Q: The target is the regulatory protein RecX from Paraglaciecola: MAENNIKIIKHTITRLLARREHSKSELFKKLIERDFEPDECRQWIAKFCESNIQSDQRFTESLIRTRTGKGVGQRRILQELKEHDIDPDVIANMFKEAQIDWFELAKKVFIKRFSEEAGTDWKARQKQQRFMYYRGFSQEQISYALESVEK

The starting minibinder is: QNRRTIRFTGRSGSFQVRLFESRSPSSRGSKTTLAVSLVTPSGRRTKPEPLFSESTPENAASRFEILKDIADDDPDDLVDLFLRFIKRSRRRR

A: All structures and outcomes here are computed predictions, not measurements.

Q: How does the binder fare with Leu78→Trp and Leu81→Asn, both in its second helix?

A: It ranks worse than the starting design, which remains the parent, and has no reliable pose. Leu81 sits against target Leu17, Ala18 and Ile53, while Leu78 only grazes Thr14 and Ile53. Polar asparagine probably suits that greasy patch poorly, though the bulky tryptophan could also be responsible.

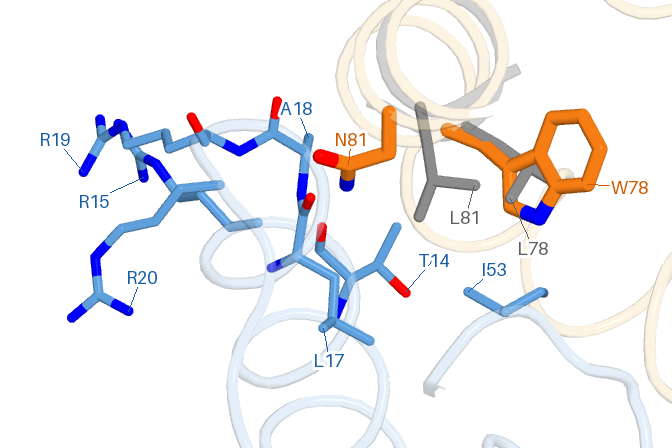
Leu81→Asn and Leu78→Trp overlaid on the parent's pose near target Leu17, Ala18 and Ile53, with old side chains gray, new ones orange and target residues blue. Here and below, any dashes link polar atoms that lie close in one sampled model; the text goes by what most predictions agree on, which may be fewer bonds.

Q: What about Ile66→Glu in the first helix, with Arg84→Asp in the second?

A: This candidate ranks worse, with no dependable placement. In the parent, Ile66 lies against target Lys47 and Glu50. Arg84 hydrogen-bonds to the backbone of target Leu17, rests on Arg20 and forms a salt bridge with Glu21. Both substitutions would put an acid near a target acid, so repulsion is plausible.

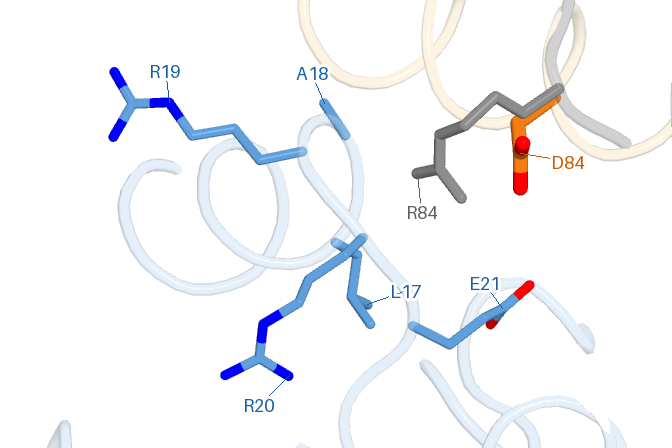
Arg84→Asp overlaid on the parent's pose near target Leu17, Arg20 and Glu21.

Q: And Asp69→Phe with Asp77→Pro?

A: The pair ranks worse, and the pose is uncertain. Phenylalanine cannot replace Asp69's salt bridge to target Lys10. Asp77 lies against target Thr14 and Arg15, and proline, lacking a backbone NH, may disturb the second helix there.

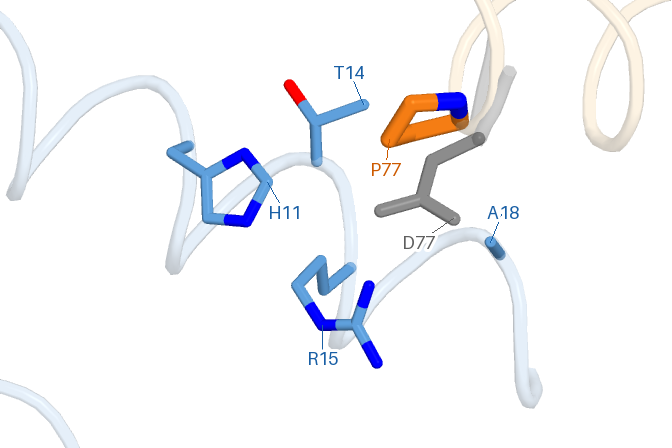
Asp77→Pro beside target His11, Thr14, Arg15 and Ala18.

Q: What does Arg63→Glu do in the first helix?

A: It ranks worse and leaves no trustworthy pose. Arg63 only brushes target Glu50, so little direct contact is at stake, but reversing the charge may make these neighbours repel.

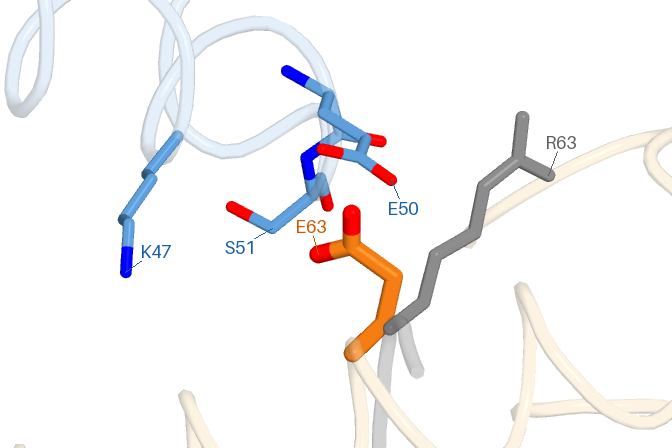
Arg63→Glu overlaid on the parent's pose near target Lys47, Glu50 and Ser51.

Q: How about Gly29→Ser in a loop, with Arg88→Tyr in the second helix?

A: This ranks far better and becomes the parent. Arg88 has a salt bridge with target Glu61, but lies near the like charges of Arg58 and Arg65. Tyr88 rests on Arg58 and Glu61 without that repulsion. Binder Phe82 also gains contact with target Ile53, while binder Arg92 loses its bridge to Glu61. Position 29 has no lasting target contact either way, so tyrosine is the likelier cause, though it is not tested alone.

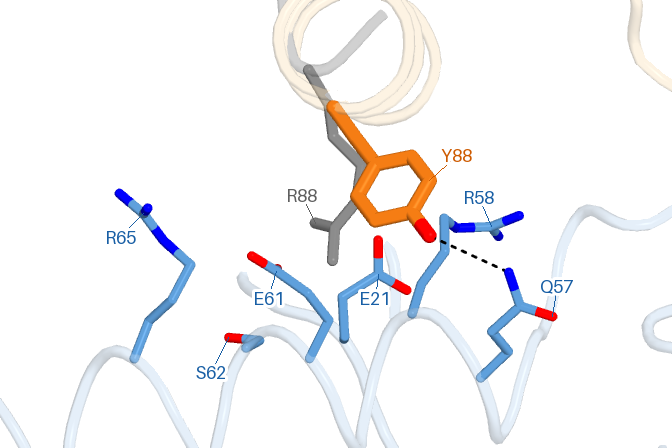
Arg88→Tyr among target Arg58, Glu61 and Arg65.

Q: What happens with Phe52→Leu in the fourth strand, plus Asp77→Ser?

A: The candidate ranks worse than the new parent. Phe52 rests on target Ser51, whereas leucine merely skims Glu50. Ser77 keeps target Thr14 and Arg15 but loses Ala18, and offers no negative charge beside the arginine. Either loss could matter.

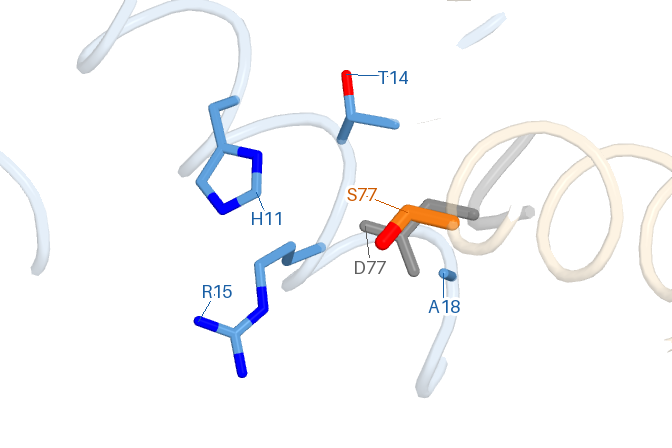
Asp77→Ser beside target Thr14, Arg15 and Ala18.

Q: And Leu67→Tyr with Arg91→Tyr?

A: Together they rank worse. Leu67, in the first helix, touches target Ser51 and Ile53; tyrosine keeps only Ile53, and binder residues 52, 63 and 66 lose contacts too. Tyr91 removes a like charge near target Arg65 but hardly reaches it. A poorer fit around position 67 may outweigh that relief.

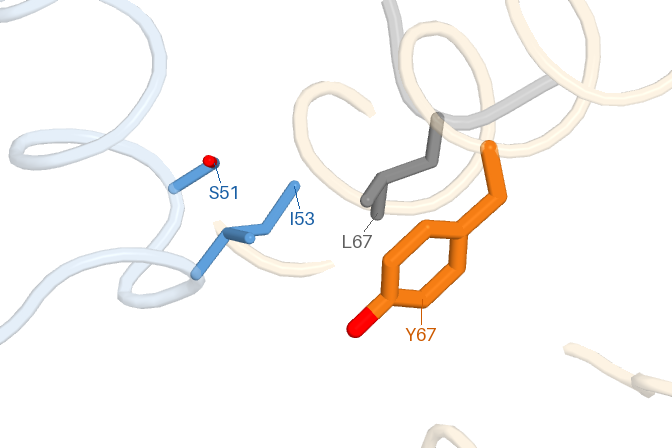
Leu67→Tyr beside target Ser51 and Ile53.

Q: What comes of Leu51→Gln in the fourth strand, with Arg84→Trp?

A: They rank far worse, with no credible pose. Leu51 lies against target Asn52 and hydrogen-bonds to it through the backbone, a bond glutamine could in principle keep. Tryptophan cannot reproduce Arg84's bridge to target Glu21 or, most likely, its bonds to the Leu17 and Ala18 backbone. That makes position 84 the stronger suspect.

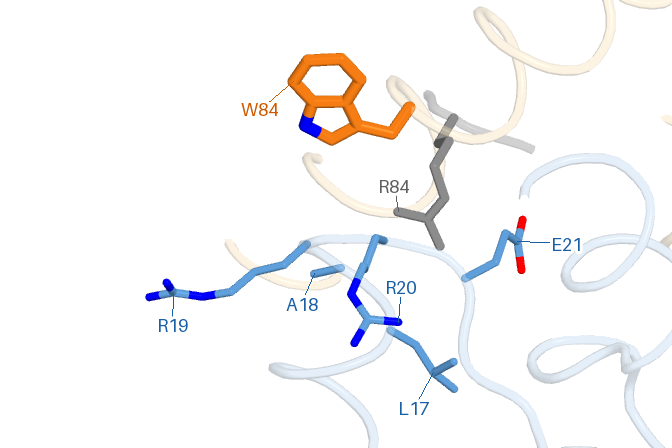
Arg84→Trp overlaid on the parent's pose near target Leu17, Ala18, Arg20 and Glu21.

Q: How do Ile70→Val and Arg91→Lys compare with the parent?

A: They rank far worse. Val70, in the first helix, still touches target Thr14 and Phe48, while Lys91 loses arginine's contact with target Arg65. Binder Phe82 leaves target Ile53, but other contacts form. The smaller valine may fill its space less well, although the contacts do not explain so large a drop.

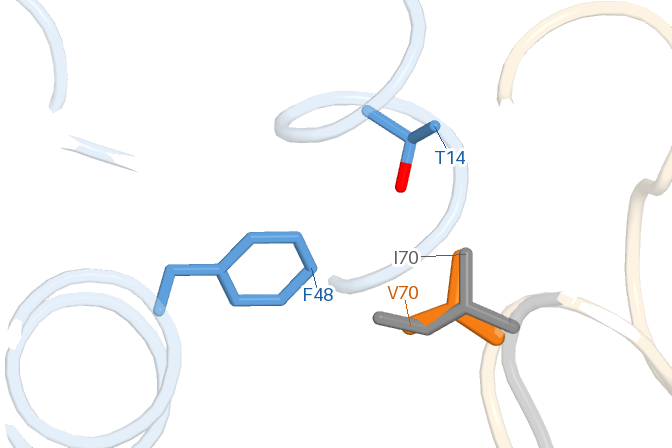
Ile70→Val beside target Thr14 and Phe48.

Q: What if Arg91→Lys comes with Phe52→Gln instead?

A: That combination ranks worse. Gln52 only brushes target Glu50, Ser51 and Asn52, where the aromatic ring sits firmly on Ser51. Lys91 again has no stable partner, and binder Phe85 leaves target Arg58. New salt bridges from binder Asp77 and Arg92 apparently do not compensate.

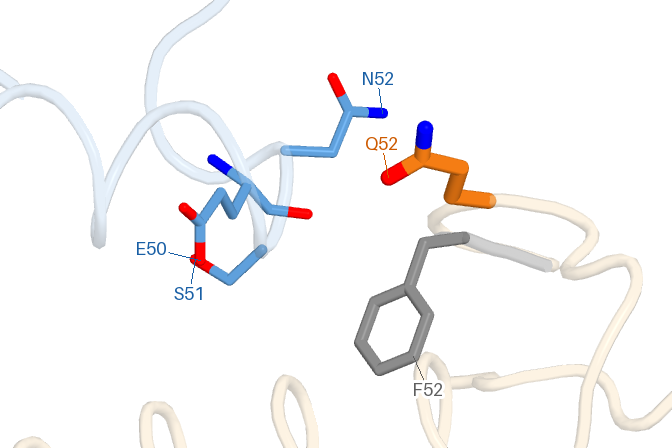
Phe52→Gln near target Glu50, Ser51 and Asn52.

Q: And Asp77→Gly with Phe85→Gln, both in the second helix?

A: This one ranks worse. Glycine retains only faint contact with target Thr14, Arg15 and Ala18, and tends to loosen helices. Gln85 hydrogen-bonds to the backbone of target Ile53 but gives up phenylalanine's contact with Arg58. Their separate effects are unknown.

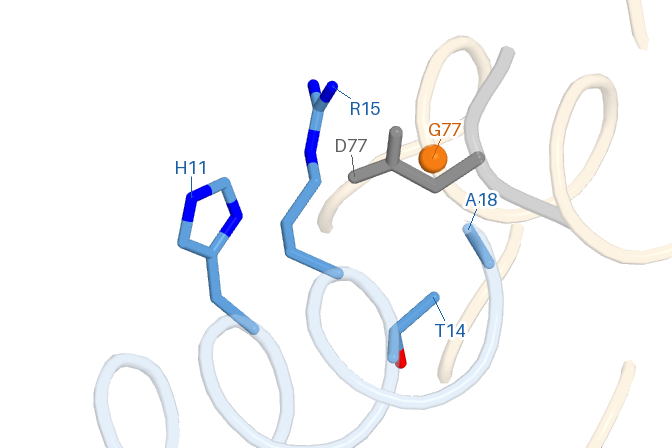
Asp77→Gly near target Thr14, Arg15 and Ala18.

Q: What does Phe85→His do alone?

A: It ranks far worse. Histidine still lies against target Arg58, but binder Leu51 loses its backbone bond to target Asn52, and binder Phe82 leaves Ile53. The larger, less polar phenyl ring may help seat the surrounding interface.

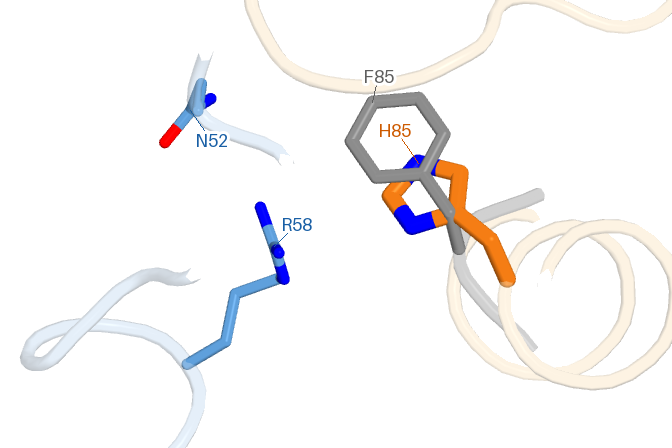
Phe85→His with target Asn52 and Arg58.

Q: And Leu67→Met alone?

A: The result ranks far worse. Like tyrosine, methionine keeps target Ile53 but loses Ser51. Binder Leu51's backbone bond and Phe52's contact with target Ser51 also disappear, despite some gains elsewhere. Leucine's compact, branched shape seems to matter beyond its being hydrophobic.

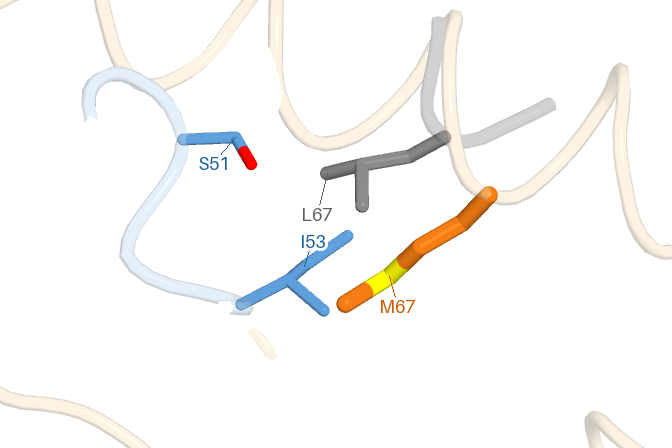
Leu67→Met beside target Ser51 and Ile53.

Q: How does Leu78→Asn fare?

A: It ranks far worse. Leu78 only grazes target Thr14 and Ile53, and asparagine grazes just Thr14. Yet binder Asp74 loses its hydrogen bond to target His11, and binder Asp77 comes off Thr14. Leucine may therefore support the positioning of its neighbours.

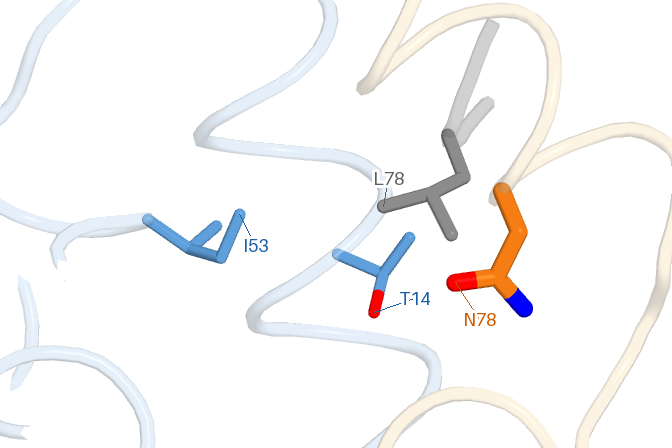
Leu78→Asn near target Thr14 and Ile53.

Q: What about Arg63→Gln with Phe85→Glu?

A: The candidate ranks far worse. Arg63 rests on target Glu50 and bonds to its backbone; glutamine shifts both interactions to Ser51. Glu85 loses target Arg58 and sits near the like charge of Glu21. Binder Leu51's backbone bond and Ile70's contact with target Phe48 vanish too, suggesting a less favorable seating.

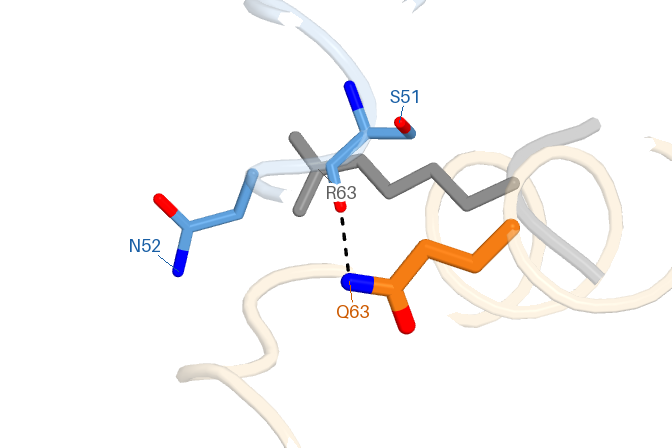
Arg63→Gln near target Ser51 and Asn52, with the parent overlaid on the new pose.

Q: What is the effect of Ile70→Leu?

A: It ranks better and becomes the parent. Leucine keeps target Phe48 but drops Thr14, and binder Phe82 leaves target Ile53, so added contact is not the explanation. Leucine favors helices more than isoleucine or valine does, which may steady the first helix.

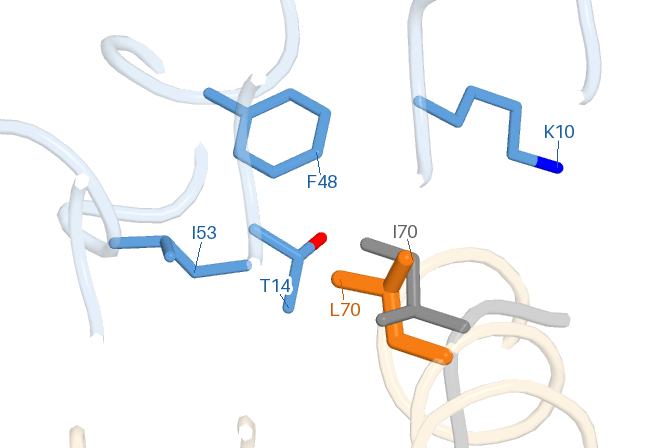
Ile70→Leu among target Lys10, Thr14, Phe48 and Ile53.

Q: And Ile66→Leu with Leu81→Ile?

A: This pair ranks better still and is carried forward. Leu66 keeps target Lys47 and adds Phe48, while Ile81 keeps target Leu17 and Ile53 and adds Ala18. Both stay hydrophobic and plausibly fit more snugly, but neither can be credited alone.

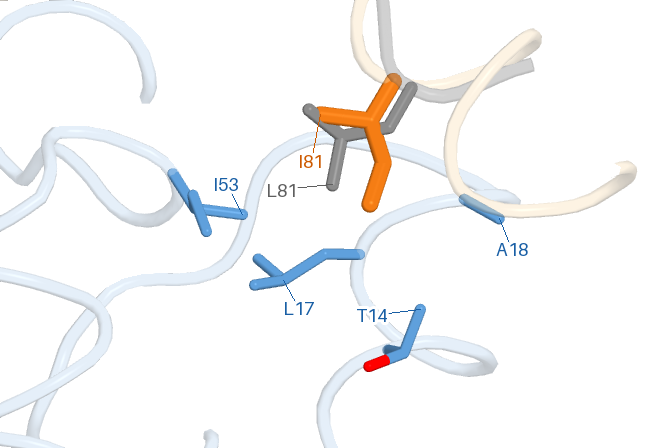
Leu81→Ile against target Leu17, Ala18 and Ile53.

Q: Which design is best overall?

A: That latest parent, which carries Gly29→Ser, Ile66→Leu, Ile70→Leu, Leu81→Ile and Arg88→Tyr. It ranks far better than the start and has a confidently predicted interface. Its sequence is: QNRRTIRFTGRSGSFQVRLFESRSPSSRSSKTTLAVSLVTPSGRRTKPEPLFSESTPENAASRFELLKDLADDDPDDLVDIFLRFIKYSRRRR

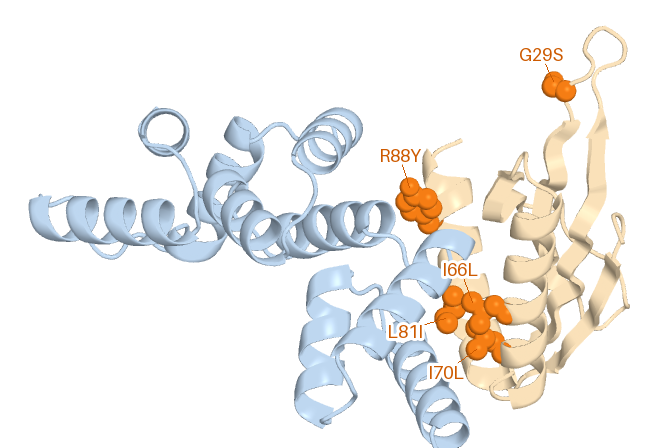
The whole final complex, with the target pale blue, the binder pale orange and side chains that differ from the start as orange spheres.

Q: What does this target want from a binder?

A: The predictions favor a closely fitted hydrophobic centre. Binder Leu66 and Leu70 cover target Phe48, Leu67 meets Ile53, and Ile81 spans Leu17, Ala18 and Ile53, with Leu78 apparently in support. Shape counts, since even methionine at 67 ranks far worse.

They favor aromatic rings at the binder's edges: Phe52 on target Ser51, Phe85 on Arg58, and uncharged Tyr88 on Arg58 and Glu61, with a hydrogen bond to Gln57.

Around these, the best design keeps complementary polar groups. Binder Asp69, Asp74 and Asp77 meet target Lys10, His11 and Arg15, respectively. Binder Arg63 bonds to the backbone of target Glu50, and Arg84 to that of Leu17 and Ala18 while bridging to Glu21. Binder Arg91 and Arg92 pair with target Glu61 and Glu97, and Leu51 keeps its backbone bond to target Asn52.

The predictions disfavor acids near target Glu21 or Glu50, polar replacements at binder positions 78, 81 and 85, proline or glycine at 77, and probably arginine at 88. Many of these preferences come from paired substitutions, so they are less certain than those tested singly.